Target: WXG100 family type VII secretion target, from Erysipelotrichaceae.

Target sequence: MEGVFITSDMLDTTSGQVTALKTQMETLFEQIKQCIRSMSAFWDSPASKAALNQFETLAPVFPKYIQLVENYCTYLSQTATAYRENETALGAGA

Starting binder: GEDEDEDEDEAEELRSAFIEFFSRLLKRILKIVAKDPELSKEEKKELVRRIAREFFRPVRSNVSDEEFIAELRKAAESAVEEVNRLIDAQ

Computed backbone of the complex, before any changes:
């Protein structure tokens, strides 16, 4: 009953929490995109086009950020699998 | 344990990065409002308030973490206050 059980289940839980956070952030990004499209309808001026261009300048940062989060989730899952294999071997011997 | 605490710190880093992205995007857009020569000061302030409200509207329905919601609200309010100061100085 030592602290070994902390490793695999906690890594899986953390991976699930990060995945849920990623989904929330993706949803927010899509709704912010819709917000920007909506303000173009009521702020019809050359300045509103500049605002859309600012979004387009920042938009590529978000997919790169999401890729880093996915890489982290993959790392957590792979690490949890390795810990689980060790836990199974140790638990079976006990 | 420590692995759980360290993993929670990584989730907090991800939230902080998104808050910064949200703040930067909103501030850039609001500053463009402030510079729009077709708007009066009063029209600029009204539009700044409306855009910030529209940016924040999806947060409450899509984010479950109350601290994360509060940080995003603070970022939106800070952006509005900063840009209103720029408009007032015109």
């Amino acid at each position: 009953m030592e602290g070994v059980f902390i490793t695999s289940d906690m890594l899986d839980t953390t991976s699930g929490q990060v995945t849920a956070l990623k989904t929330q952030m993706e949803t927010l990004f899509e709704q912010i995109k819709q917000c920007i499209r909506s303000m173009s309808a009521f702020w019809d001026s050359p300045a509103s086009k500049a605002a859309l261009n600012q979004f387009e300048t920042l938009a590529p940062v978000f997919p790169k950020y999401i890729q880093l989060v996915e890489n982290y989730c993959t790392y957590l899952s792979q690490t949890a699998t390795a810990y689980r294999e060790n836990e199974t071997a140790l638990g079976a011997g006990a | 344990g420590e692995d759980e605490d360290e993993d929670e710190d990584e989730a907090e880093e991800l939230r902080s990065a998104f808050i910064e992205f949200f703040s930067r995007l909103l501030k850039r857009i609001l500053k463009i409002v402030a510079k729009d020569p077709e708007l009066s000061k009063e029209e600029k302030k009204e539009l700044v308030r409306r855009i910030a409200r529209e940016f924040f509207r999806p947060v409450r329905s899509n984010v479950s973490d109350e601290e994360f919601i509060a940080e995003l609200r603070k970022a939106a309010e800070s952006a509005v206050e900063e840009v209103n100061r720029l408009i007032d100085a015109q």

All structures and binding outcomes here come from computational prediction, not measurement.

## Variant 1

Together, R15->N, L25->Q, F55->Y and V63->M are predicted to lower affinity sharply relative to the starting design, which remains the incumbent. The variant cannot be placed reliably on the target. Originally, binder R15 rests against target L21, V63 against target L28, L25 against target I36, F55 and L58, and binder F55 against target I32, C35 and I36. A new amide and hydroxyl may be poorly accommodated on these nonpolar surfaces, although no mutation is isolated.

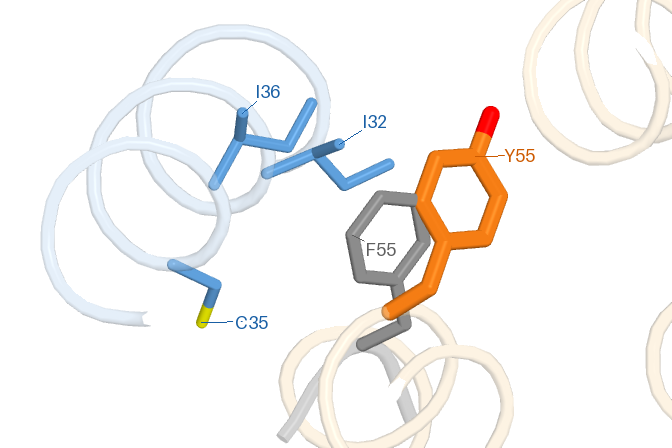
Binder F55->Y beside target I32, C35 and I36, with the old side chain gray, the new one orange and target residues blue. The close-ups each come from a single predicted structure, whose polar contacts are dashed; the description keeps to bonds found in a majority of the models.

## Variant 2

With G1->M and L39->W, modelled binding deteriorates greatly versus the incumbent, and both are discarded. The original residues are peripheral: binder G1 grazes target M10, and loop residue L39 grazes target W43. No dependable binding mode emerges, and such marginal contacts do not explain why. A bulky tryptophan might disturb the loop between binder helices 1 and 2.

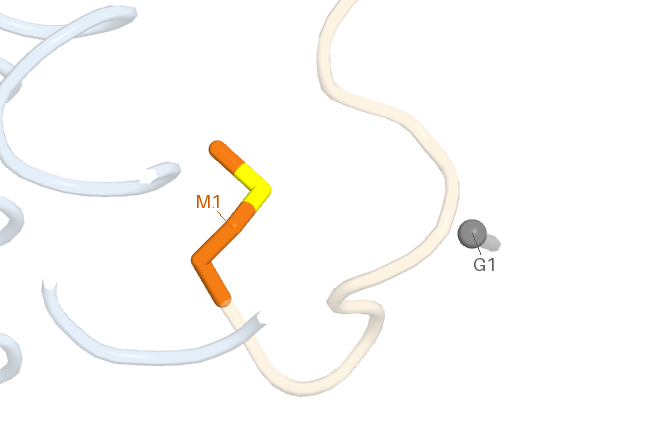
Binder G1->M, with the variant overlaid on the earlier pose and no target residue near enough to draw.

## Variant 3

The L14->F, P58->I variant is predicted to bind more avidly than the incumbent and replaces it. In helix 1, binder F14 retains the backbone hydrogen bond to target Y65 and the contacts with target Y65 and V69, while trading target L21 for V18 and Y72. In helix 2, binder P58 lies against target L28 and Q31, whereas I58 meets target Q31, I32 and C35. An aromatic ring plausibly suits the tyrosine-lined patch, and replacing proline may regularize helix 2 while adding hydrophobic surface. Either mutation could be responsible.

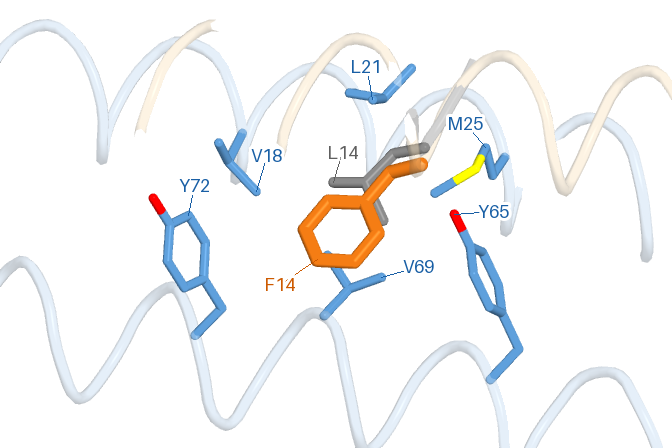
Binder L14->F with target V18, L21, M25, Y65, V69 and Y72.

## Variant 4

If L30->G is applied, binding is expected to fall steeply, so L30 stays. Neither residue at this helix 1 position contacts the target consistently. Elsewhere, binder I29 loses target M39 and F68 loses target L21, while F14 gains target L21 and M25. The effect appears indirect: leucine may brace the binder's own fold, which a flexible glycine without a side chain could not do.

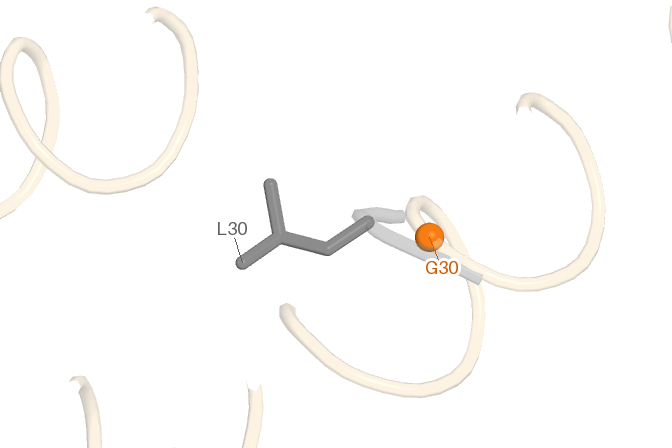
Binder L30->G, with no target residue close enough to show.

## Variant 5

After R50->K, the modelled complex stays about as strong as before, and the incumbent is kept. Both side chains at this helix 2 position lean on target F42, and binder N62 picks up target L28. A long, positively charged side chain seems sufficient here, with no evident need for arginine's guanidinium group.

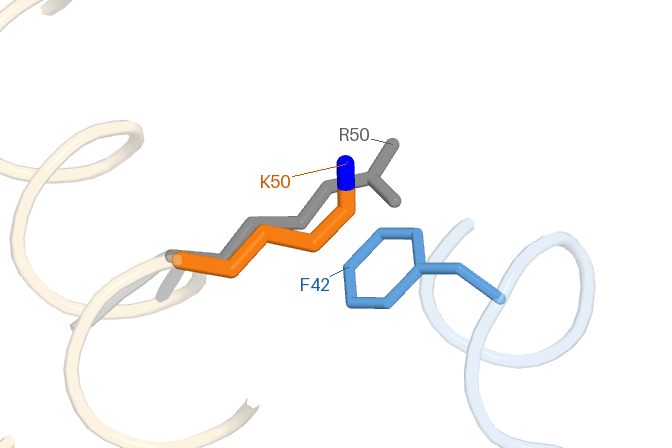
Binder R50->K next to target F42.

## Variant 6

The combination of A17->L, L25->N, V33->I and E38->Q lowers predicted affinity drastically and is rejected. Its position on the target is uncertain. In the incumbent, binder A17 adjoins target Y65, L25 meets target I36 and F55, V33 meets target W43, and E38 skims the target's D44–P46 stretch. As in variant 1, an amide replaces L25, suggesting that this site prefers a hydrocarbon, although crowding by L17 could also contribute.

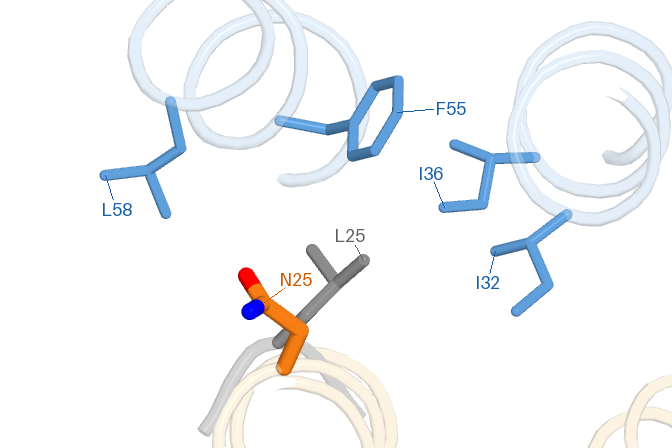
Binder L25->N among target I32, I36, F55 and L58.

## Variant 7

With F21->L, R28->M, D36->E and F68->Y, computed binding falls far below that of the incumbent, which is retained. No convincing complex forms in the prediction. Beforehand, binder F21 contacts target F29 and F62, and F68 contacts target L21. Binder R28 hydrogen-bonds to target Q54, and loop residue D36 to target W43 and S45. Methionine cannot reproduce arginine's bond, glutamate may overreach, and leucine lacks an aromatic face, but these possible costs cannot be separated.

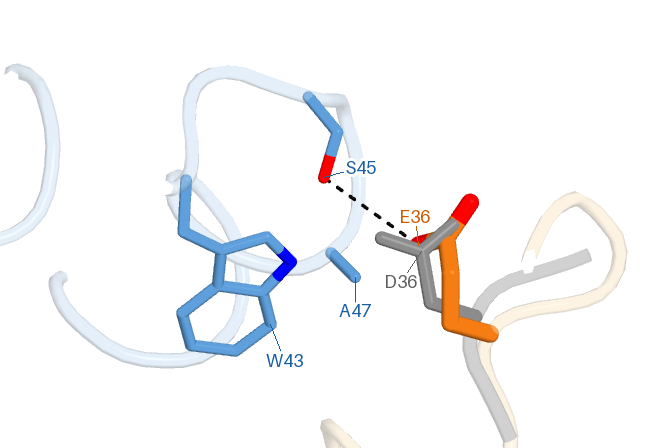
Binder D36->E near target W43, S45 and A47.

## Variant 8

The E6->K, F21->H, R24->M, F68->L variant is predicted to bind less avidly than the incumbent and is dropped. Binder H21 gives up target F29 and F62 and only brushes target V61. Binder L68 keeps just a faint contact with target L21, M24 loses arginine's light touch on target L58, and V63 leaves target L28. Position 6 remains off the interface. Thinner hydrophobic packing, particularly with the smaller, more polar ring at 21, is a reasonable explanation.

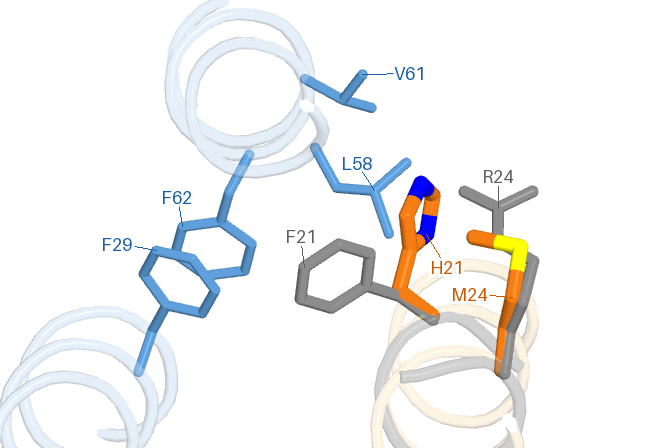
Binder F21->H and R24->M with target F29, L58, V61 and F62.

## Variant 9

If D3->N, E4->R, I29->Q and F55->M are applied, predicted binding drops substantially, so none is kept. Binder positions 3 and 4 make at most glancing contacts. Binder Q29 keeps target A51 and hydrogen-bonds to its backbone, but loses the contacts of I29 with target I36 and M39. Binder M55 holds target I32 and C35 but also loses I36. The new hydrogen bond apparently fails to repay the lost nonpolar packing.

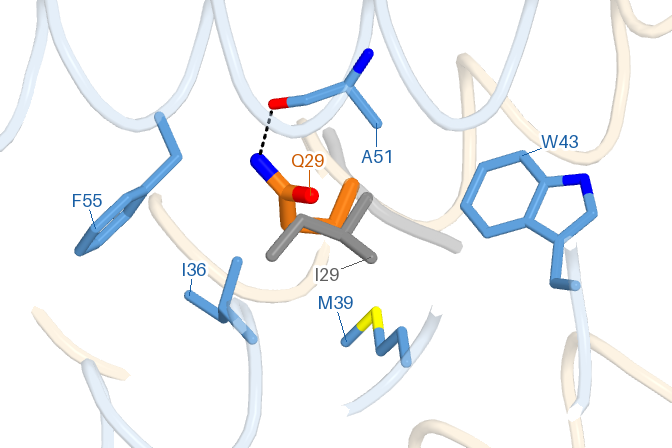
Binder I29->Q with target I36, M39, W43, A51 and F55.

## Variant 10

Owing to I32->F, the modelled complex strengthens, and this variant becomes the incumbent. Near the end of helix 1, binder F32 keeps target W43, A50, A51 and Q54 and relinquishes target A47. The gain therefore involves no new partner. A broad ring may better cover the shallow surface formed by the target's alanines beside W43.

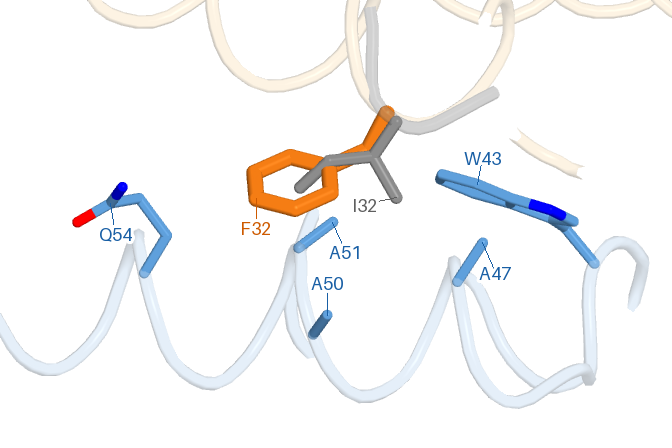
Binder I32->F against target W43, A47, A50, A51 and Q54.

## Variant 11

I58->W lowers predicted affinity, and isoleucine is retained. Binder I58 spans target L28, Q31, I32 and C35, whereas W58 keeps only Q31. A new contact between binder I29 and target A51 does not compensate. The indole is probably too large to settle against this part of the target helix.

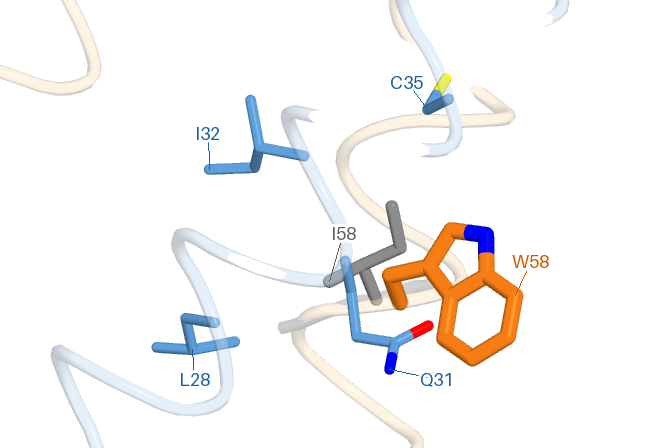
Binder I58->W beside target L28, Q31, I32 and C35.

## Variant 12

With F55->S and F68->N, computed binding deteriorates severely, leaving the incumbent in place. The prediction gives no trustworthy arrangement of the chains. Binder F55 had covered target I32, C35 and I36, and F68, in helix 3, had met target L21. Small polar replacements probably leave these hydrophobic surfaces unfilled and may also loosen the binder's core.

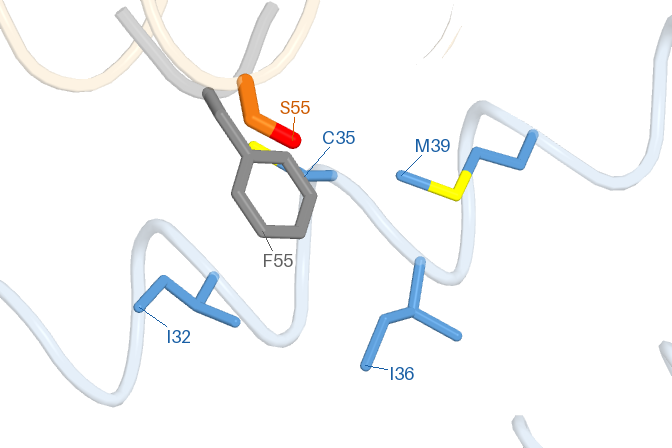
Binder F55->S with target I32, C35, I36 and M39.

## Variant 13

The G1->N, N62->V variant is expected to bind about as well as the incumbent and is not adopted. Binder N1 just reaches target V4 and I6. In helix 2, binder N62 contacts target T27, while V62 extends to target Q24 and L28 as well. Valine is chemically compatible with this partly nonpolar edge, but the broader contact brings no clear benefit in this pairing.

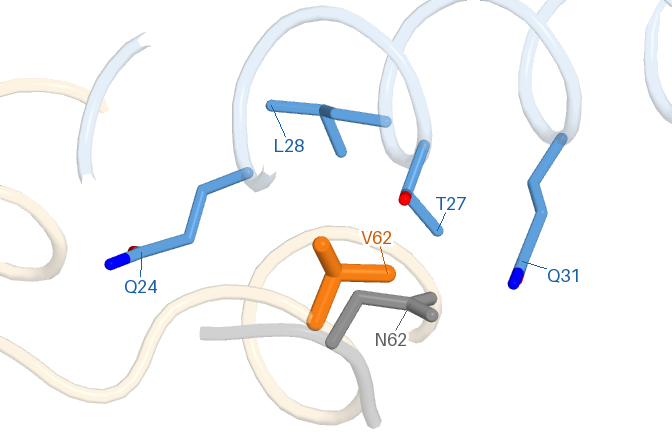
Binder N62->V with target Q24, T27, L28 and Q31.

## Variant 14

If F32->L and I69->R are applied, predicted binding stays flat, and the incumbent stands. Binder L32 retains target W43, A50 and A51 but not Q54, while position 69 has no consistent partner either way. Binder E54 gains target C35 and F68 gains target L28, whereas F21 loses target F62 and binder F55 loses target I36. Unless R69 masks a loss, position 32 need not be aromatic. Leucine and phenylalanine both lack isoleucine's β-branch, which may help them fit.

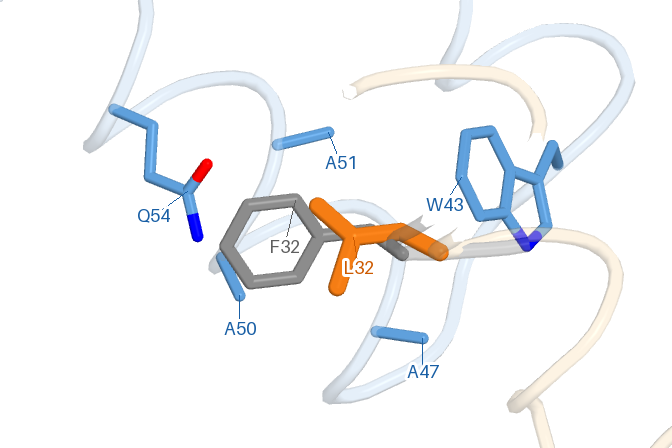
Binder F32->L with target W43, A47, A50, A51 and Q54.

## Variant 15

Owing to D7->G, A17->G, R28->V and N62->V together, the predicted complex strengthens, and the variant becomes the incumbent. Binder G7 lightly touches target T14 and Y72, and G17 has only slight contact with target Y65, against which alanine had rested. Binder V28 preserves arginine's contacts with target Q54 and L58, and V62 again meets target Q24, T27 and L28. Binder R15 gains target L21, and I29 gains target A51. Smaller side chains may let helix 1 seat more comfortably. No mutation earns individual credit, and N62->V brought no gain alongside G1->N.

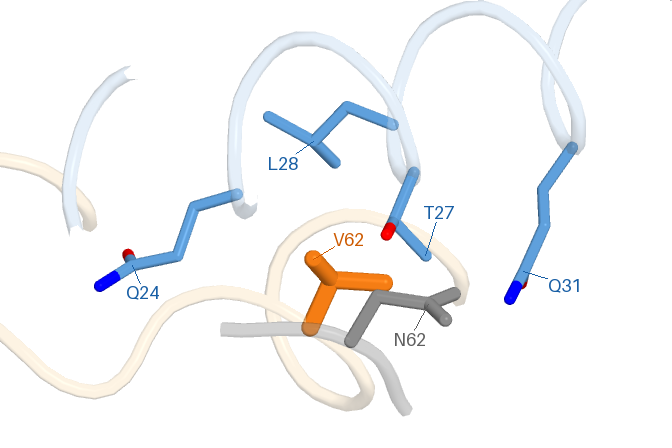
Binder N62->V in this variant, with target Q24, T27, L28 and Q31.

## Variant 16

Together, V33->S and V62->T leave predicted affinity essentially unchanged, and neither is carried forward. Binder S33 still contacts target W43. Binder T62 keeps target T27 and L28 but loses Q24, which instead forms a hydrogen bond with the backbone of binder S64. These positions seem to tolerate small hydroxyl-bearing residues, perhaps because they are partly exposed to solvent.

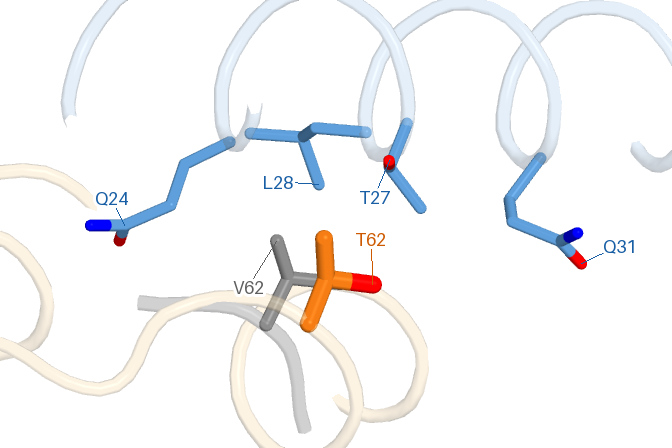
Binder V62->T with target Q24, T27, L28 and Q31.

## Variant 17

With E10->G and E54->M, modelled binding holds steady, so the incumbent is retained. Binder G10 gives up most of glutamate's contact with target Y72. Binder M54 lies against target C35 and F42, where E54 only grazed C35, and binder F14 gains target L68. The loss and gains may cancel, or both positions may matter little.

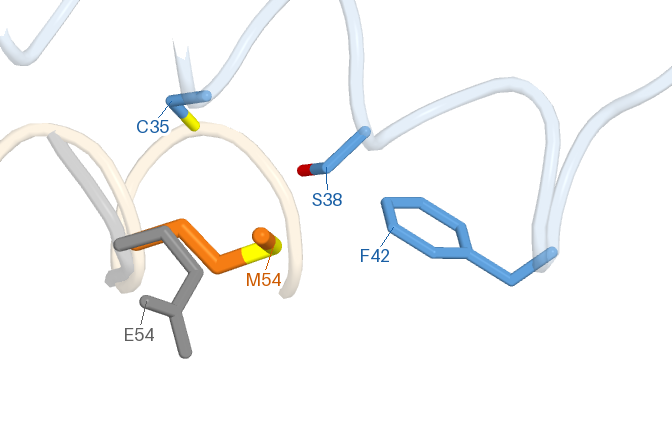
Binder E54->M with target C35, S38 and F42.

## Final design and target preferences

The best design overall is variant 15, which carries D7->G, L14->F, A17->G, R28->V, I32->F, P58->I and N62->V. Its interface is modelled with confidence, and it is predicted to bind far better than the starting design.

Final sequence: GEDEDEGEDEAEEFRSGFIEFFSRLLKVILKFVAKDPELSKEEKKELVRRIAREFFRIVRSVVSDEEFIAELRKAAESAVEEVNRLIDAQ

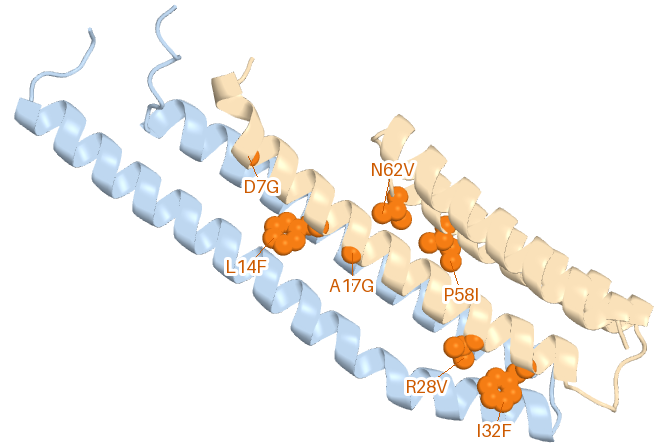
The final complex, with the target pale blue, the binder pale orange and side chains that differ from the start as orange spheres.

The predictions favor a continuous hydrophobic face along the target's helices. On binder helix 1, this comprises F14 against target V18, V69 and Y72, F18 and F21 around target F62, F22 against target I32, and aliphatic L25 and I29 against target I36 and M39, respectively. Phenylalanine, or apparently leucine, suits position 32 beside target W43. Binder D36 supplies hydrogen bonds to target W43 and S45, while L47 and I51 also flank W43. Binder F55 and a medium-sized hydrophobic residue at 58 cover target I32 and C35, and F68 meets target L21. Several of these roles rest on contacts alone or on combined mutations.

The predictions tolerate small residues at binder positions 7, 10, 17, 28, 33 and 62, and lysine at 50. They disfavor tryptophan at 58, glycine at 30 despite its lack of steady target contact, and combinations that put more polar side chains at 21, 25, 29, 55 or 68.